How can a binder cover a broad, oily surface while also accommodating the charged groups along it? That is the problem at this largely helical site on Mini-ribonuclease 3 from Alicyclobacillus. The starting design, an 89-residue minibinder, meets it with two helices.

Target sequence: MIGDVWSGLRKDWMTPLVYAFVGDAVWEVYVRAHVLAKGAGKMRDIHLRCSRYSRASAQASVLRFLESRLTEEEKEWVRRGRNAKSGHVPKNADLMEYRYSTAFEALLGHLSVDGQNQRLEYIVQSALAWLDEQDHH

Starting binder: KKSKEEEREEEELEKFIKKIFILVVIAQFIRLAEAFKKAEKKDKFGDEEKLEKLLKAFKKEIRKKEIKKFKKFKKAFKEEKKEKKKESS

A model of the two together, with the target as the first chain:
């Protein structure tokens, strides 16, 4: 059903940049849902808790963790997302972290637009679980 | 002086960009609603006021962040289209 929503779009215009924009939004909502499930807490703390999952370094490390578990098609979207010409990279940003975070988002965006909802859920929940295990010490 | 074809192409590009934004926002609200329904179910007698405040905060943050991200995306996508035109000409 979600695939039908996207069906009227110019397919040649569905570039890794478009998928990264979609995937960024997808990830953010999953992060908020994850934080909700762990308990509400204070509003200030909620914002900080969400940002731990959303920053470029977290997304890049997740992608490195997941990369060997991806299908060949998924690896191709990661590669294309990593090589996408984006606009301005923040001046103080690690360029490789930024490229890897864009690749992770492009992967999620592609899975979402393509309607691979079970695969998307698996990837996202694996990523969130791994990030939780990296916390503390 | 833009040609008729150039005006059509710009109009089509703007429609595509707007549609992507709308679909992204819709998907976010649907998933957020599902997440809050699950949280409400688990907290049968809990902090409804706290949950409502949190939902309000998430909605406000999504609107603010998505508009900002959309402006950056729009600029980058238009630049990507311009570069593809150069390469094919």

Every structure and outcome here is a computer model's prediction, and none comes from an experiment. Each candidate is made from, and compared with, the best design so far, called the template. Swaps always refer to binder residues.

## Candidate 1

What does F58→W do in the second helix? It makes the binder more likely to bind, by the model. Tryptophan lies against the same target residues as phenylalanine did: R32, L36 and I46. Its larger ring may cover the two aliphatic side chains and the arginine's stem more fully. This candidate becomes the template.

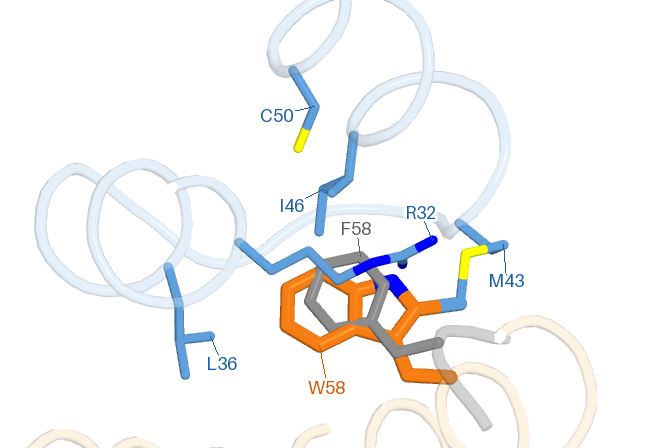
F58→W beside target R32, L36 and I46, with the old side chain gray, the new one orange and target residues blue. In every panel, a dashed line is a polar contact in that particular model; only those that persist from model to model count as bonds in the text.

## Candidate 2

How does L23→V + Q28→M + L54→I + W58→V fare? The model rates binding as less likely. In the first helix, the shorter V23 no longer reaches target L9, and M28 cannot make glutamine's hydrogen bond to the backbone of target A25. In the second, I54 stays on target M43, while V58 trades target R32, L36 and I46 for M43. Any of these swaps could contribute, and none is kept.

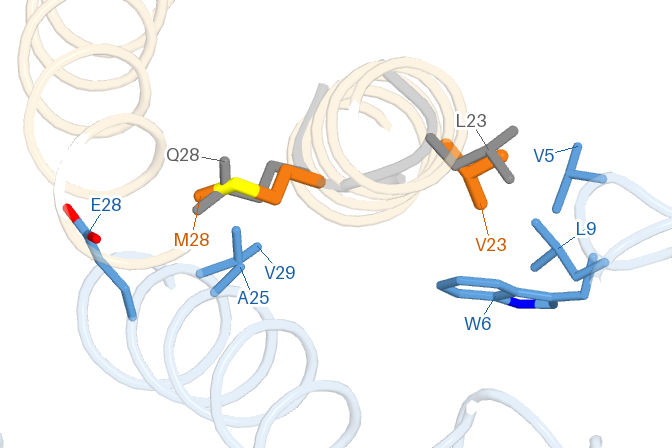
Q28→M and L23→V with target V5, W6, L9, A25, E28 and V29.

## Candidate 3

What comes of I20→V in the first helix? The predicted chance of binding stays about the same. Valine gives up target M14 but still meets L9, V18 and F21, so a slightly smaller hydrophobic group seems adequate. The template keeps isoleucine.

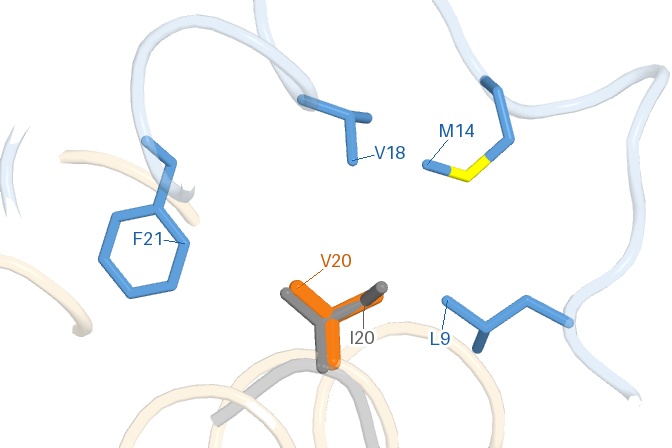
I20→V among target L9, M14, V18 and F21.

## Candidate 4

And F77→A, toward the end of the second helix? Binding is about as likely as before, by the model. The ring rests on target W13, L17 and V18, whereas alanine has no lasting contact. Elsewhere, binder V24 and A27 gain contact with target W6, which may compensate. The ring appears dispensable, but the template is unchanged.

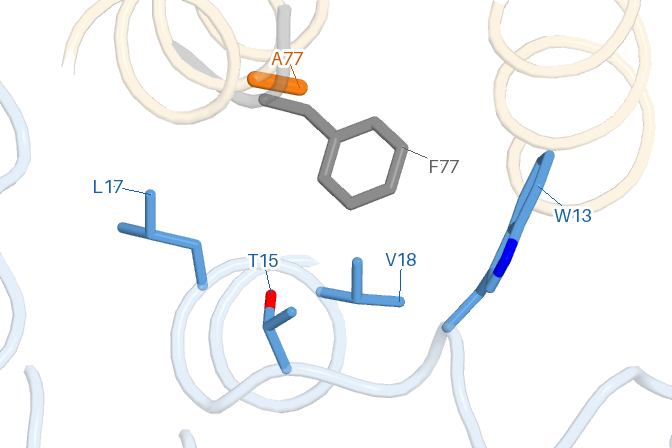
F77→A near target W13, L17 and V18.

## Candidate 5

Where does K19→R + Q28→E + A39→T + K69→Q lead? To a design far less likely to bind, in the model's view. R19 and T39 keep their respective target partners, L9 and L36. Position 28 loses its hydrogen bond to the backbone of target A25, and Q69 touches target F21 instead of forming lysine's salt bridges with target D24 and E28. Adding an acid and removing a base near this acidic patch is a plausible cause, though neither swap is tested alone. The set is discarded.

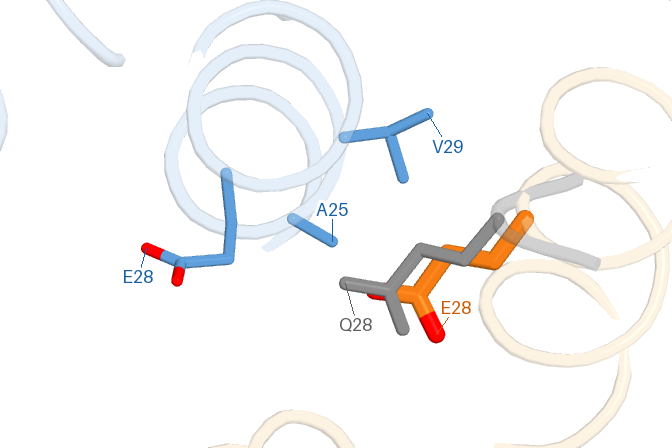
Q28→E beside target A25, E28 and V29.

## Candidate 6

What happens with F16→K + F73→I + F77→W + E80→R? Predicted binding becomes far less likely, and the binder sits in a different pose. In the template, F16 nestles among target L9, R10, W13, M14 and V18. F73 and F77 also cover V18 and its neighbours, and E80 hydrogen-bonds to target T15. None of the replacements holds a steady contact. A charge at the hydrophobic position 16 is one suspect among several, and the template stays.

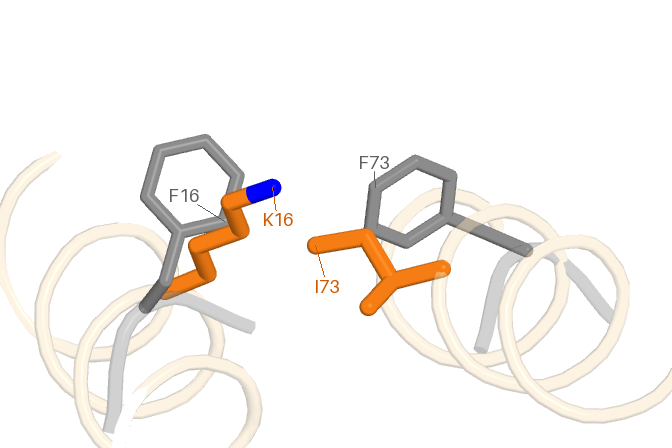
F16→K and F73→I, with the old binder laid onto the new pose and no target residue close enough to draw.

## Candidate 7

How about E12→A + F21→Y + L54→I + K81→N? This one is less likely to bind, by the model. A12 still meets target W13, but N81 only grazes it, and binder position 21 remains marginal with either ring. Position 54 shifts from target M43 to L36, while binder I20 loses target M14. These modest changes do not clearly explain the decline. No swap is carried forward.

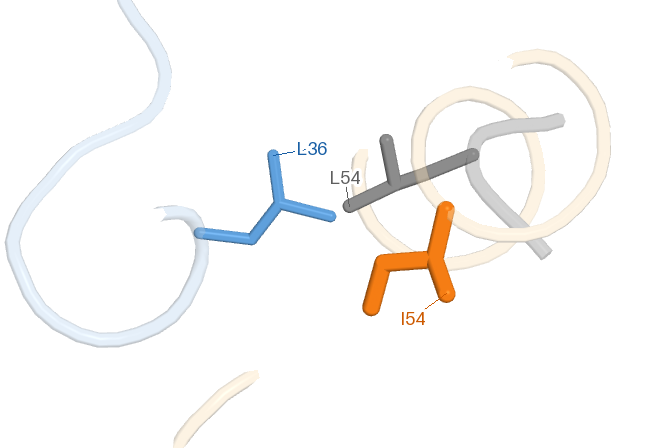
L54→I near target L36, with the old binder laid onto the new pose.

## Candidate 8

What is the effect of K81→E, late in the second helix? The model sees essentially no change in the likelihood of binding. Lysine lies along target W13, and glutamate hydrogen-bonds to it instead. This position seems to accept either charge, and the template retains lysine.

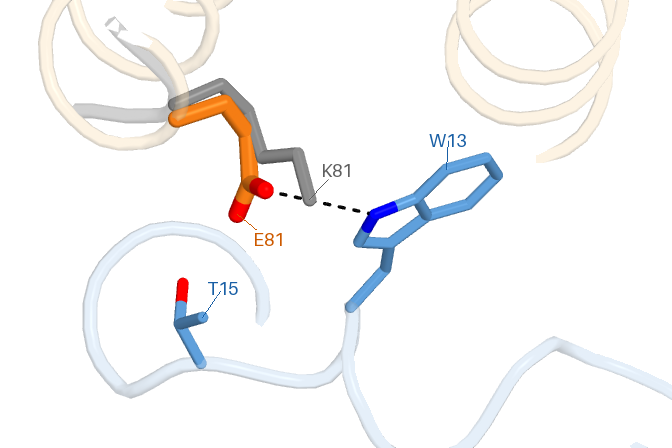
K81→E near target W13 and T15.

## Candidate 9

What does the model make of L23→A + R31→K + W58→V + K65→T? It finds binding about as likely as with the template. A23 loses target L9, K31 lacks arginine's hydrogen bond to target Y30, V58 merely brushes target R32, and T65 drops the salt bridge to target E28.

There are possible offsets. Lysine's positive charge is gone from beside target R32, binder K19 hydrogen-bonds to the backbone of target S7, and binder V24 and A27 reach target W6. The contacts do not settle the balance, but W58 is evidently not essential in this combination. The template stands.

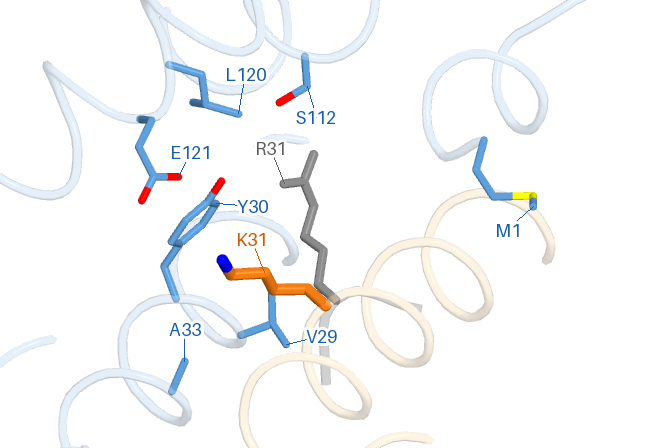
R31→K near target V29, Y30 and A33.

## Candidate 10

What follows from E83→Q, at the far end of the second helix? The modelled odds of binding hold level. In the template, glutamate only skims target K85, and glutamine has no regular partner. So peripheral a charge probably contributes little. The swap is not adopted.

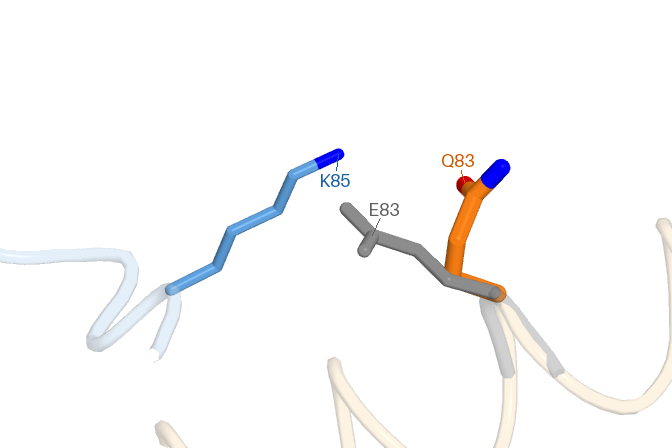
E83→Q near target K85.

## Candidate 11

And E12→R, early in the first helix? By the model, binding is neither more nor less likely. Glutamate rests on target W13, while arginine makes only glancing contact with W13 and R10. A long side chain at the rim can probably turn toward water, limiting repulsion from target R10. E12 stays.

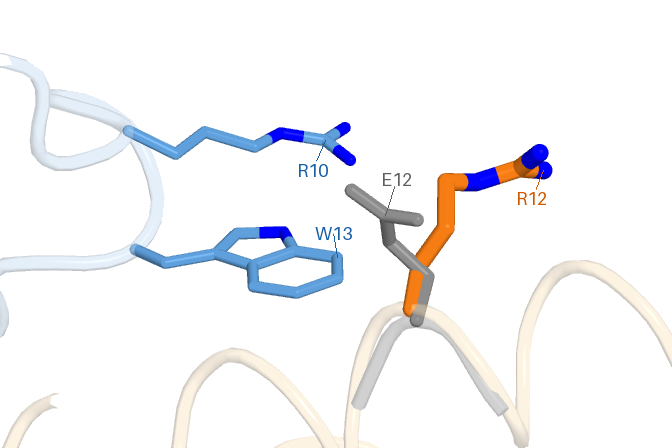
E12→R beside target R10 and W13.

## Candidate 12

How does K81→L turn out? The predicted likelihood of binding hardly moves. Leucine lies on target W13 as lysine does, with small gains and losses elsewhere. With a base, an acid and a hydrophobic residue all faring alike, position 81 looks permissive. The template is left alone.

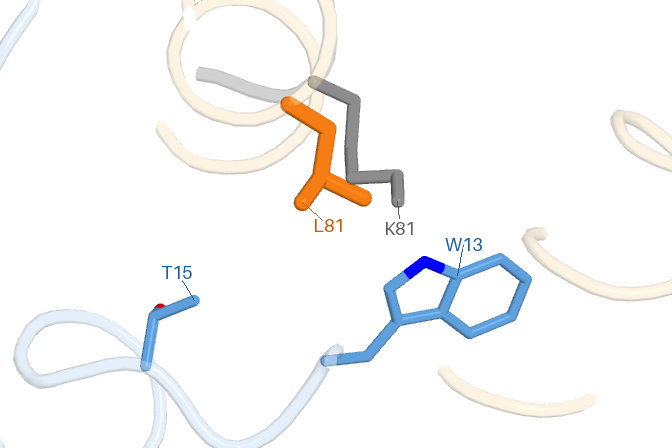
K81→L near target W13 and T15.

## Candidate 13

What about E80→Q, one position earlier? The model puts it on a par with the template for binding. Glutamine preserves both the hydrogen bond to target T15 and the packing against T15 and L17. An amide can accept a hydrogen bond too, so the charge appears unnecessary. E80 remains.

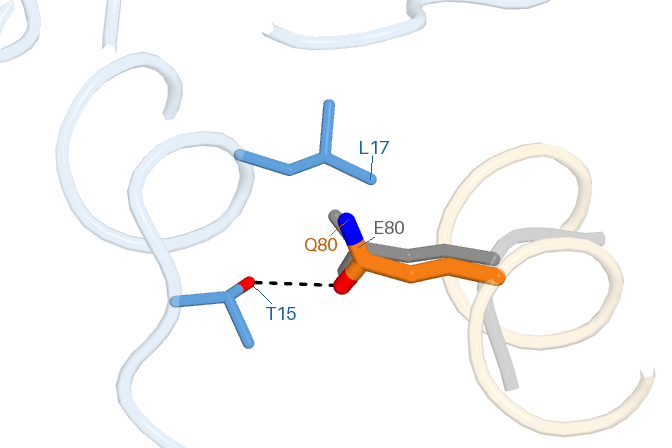
E80→Q beside target T15 and L17.

## Candidate 14

What results from Q28→W + W58→D + E61→H + K69→Y? Binding is far less likely, by the model, which cannot place the binder with confidence. Only the old contacts can therefore be read. Q28 hydrogen-bonds to the backbone of target A25, and W58 covers target R32, L36 and I46. E61 pairs with target R32 and H47, and K69 with target D24 and E28. Disturbing these polar links while putting an acid on a hydrophobic patch may be too much at once. The template is retained.

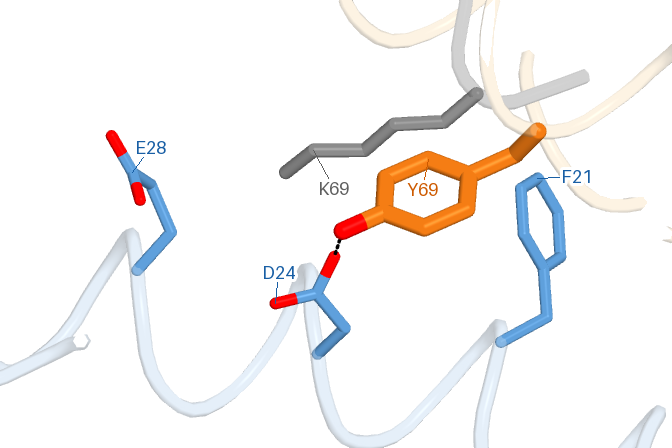
K69→Y with target F21, D24 and E28.

## Candidate 15

How does V24→Y + K65→T + F73→V + E80→I compare? The modelled prospect of binding falls sharply, and no reliable pose emerges. In the template, V24 sits against target F21 and V22, where tyrosine may be too bulky. F73 covers target L17, V18 and F21, which valine might not span. The replacements for K65 and E80 cannot make their polar links to target E28 and T15. The blame cannot be divided, and all four swaps are dropped.

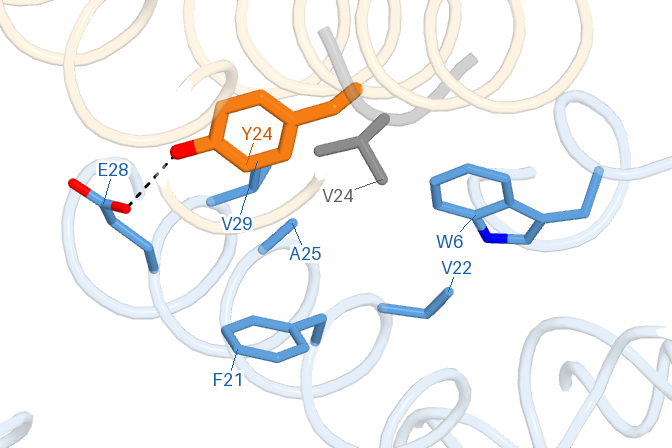
V24→Y among target W6, F21, V22 and A25.

## Candidate 16

Where does L23→F + L54→I + K65→R + F77→I leave the design? Less likely to bind, according to the model. F23 exchanges target L9 for I2, and I77 keeps V18 but loses W13 and L17. I54 still meets target M43, and R65 preserves the salt bridge to target E28. Every candidate containing L54→I has declined, perhaps because isoleucine's branching suits a helix less well, but that swap never appears alone. The template does not change.

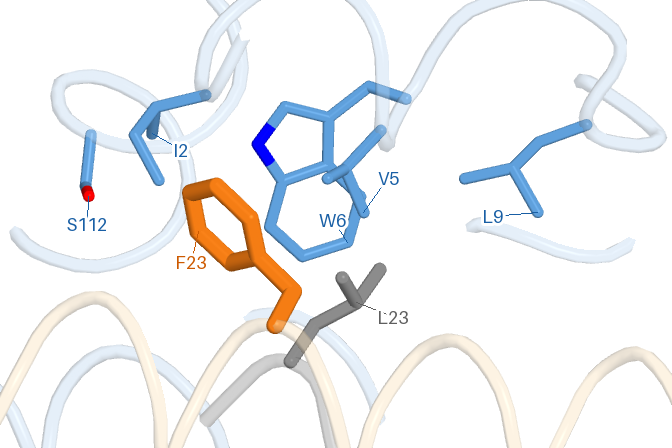
L23→F near target I2, V5, W6 and L9.

## Candidate 17

What does L13→Y + A27→F + F45→Y + F77→A bring? A design more likely to bind, by the model. In the first helix, A27 touches only target I2, whereas F27 spreads across I2, W6, V26 and V29. Y13 stays on target W13, loop position 45 has no stable contact before or after, and A77 gives up nearly all of the old ring's packing. Nearby, binder V24 gains target W6 and A25, though Q28 loses its backbone hydrogen bond and K69 its salt bridge to target E28.

Filling hydrophobic space with F27 is an attractive explanation, especially as F77→A alone makes little difference, but no variant isolates it. All four swaps enter the template.

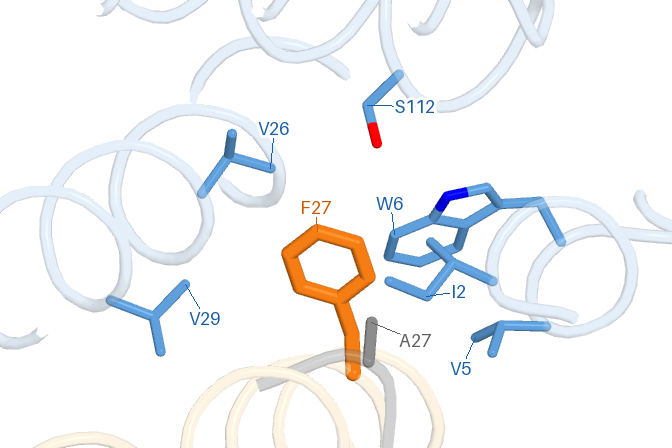
A27→F among target I2, W6, V26 and V29.

## Candidate 18

What happens on making E12→R + I20→D + F36→W + F70→Y? The model judges binding far less likely and finds no dependable pose. In the template, E12 rests on target W13, F36 lies on target L36, and F70 just grazes target F21. I20 sits among target L9, M14, V18 and F21, where burying an aspartate should be costly. That makes I20→D the leading suspect, since E12→R alone was tolerated earlier, although the ring swaps may contribute. None is kept.

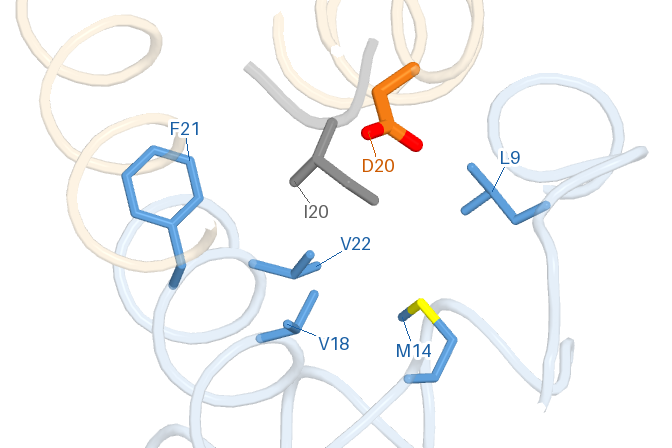
I20→D with target L9, M14, V18 and F21, the variant laid onto the earlier design's pose.

## The resulting design

Candidate 17 is the best overall, carrying L13→Y + A27→F + F45→Y + F58→W + F77→A. By the model, it is far more likely to bind than the starting design, and its interface is predicted with confidence.

Final binder: KKSKEEEREEEEYEKFIKKIFILVVIFQFIRLAEAFKKAEKKDKYGDEEKLEKLLKAWKKEIRKKEIKKFKKFKKAAKEEKKEKKKESS

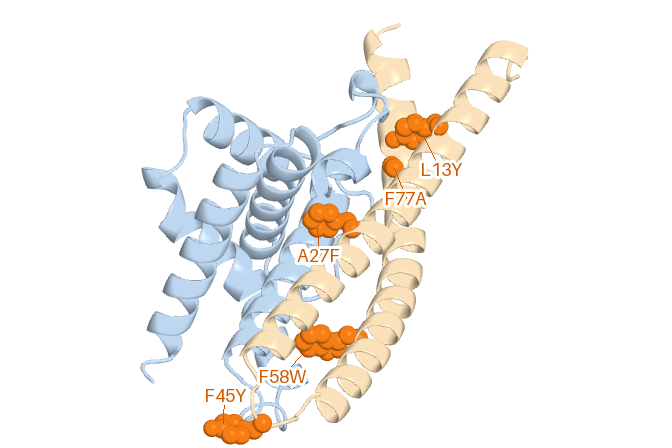
The whole final complex, with the target pale blue, the binder pale orange and side chains that differ from the start as orange spheres.

## What does this target want?

The predictions favor a hydrophobic stripe along the binder's first helix. It runs from an aromatic ring at 16, through aliphatic residues at 20, 23 and 24, to phenylalanine at 27, covering target I2, W6, L9, M14, V18, F21 and V29. On the second helix, tryptophan is preferred to phenylalanine at 58, against target R32, L36 and I46. The best design also keeps L54 by target M43, and F73 on target V18 and F21.

Its polar side chains complement the target: E61 meets target R32 and H47, K65 and K69 face target E28 and D24, and position 80 offers target T15 a hydrogen bond from either glutamate or glutamine. Positions 12, 77, 81 and 83 tolerate the single swaps tried.

The predictions argue against charges at 16 or 20, a large ring at 24, isoleucine at 54, and losing the lysine at 69. Each of these cautions comes from swaps made in groups, so the individual causes remain inferences.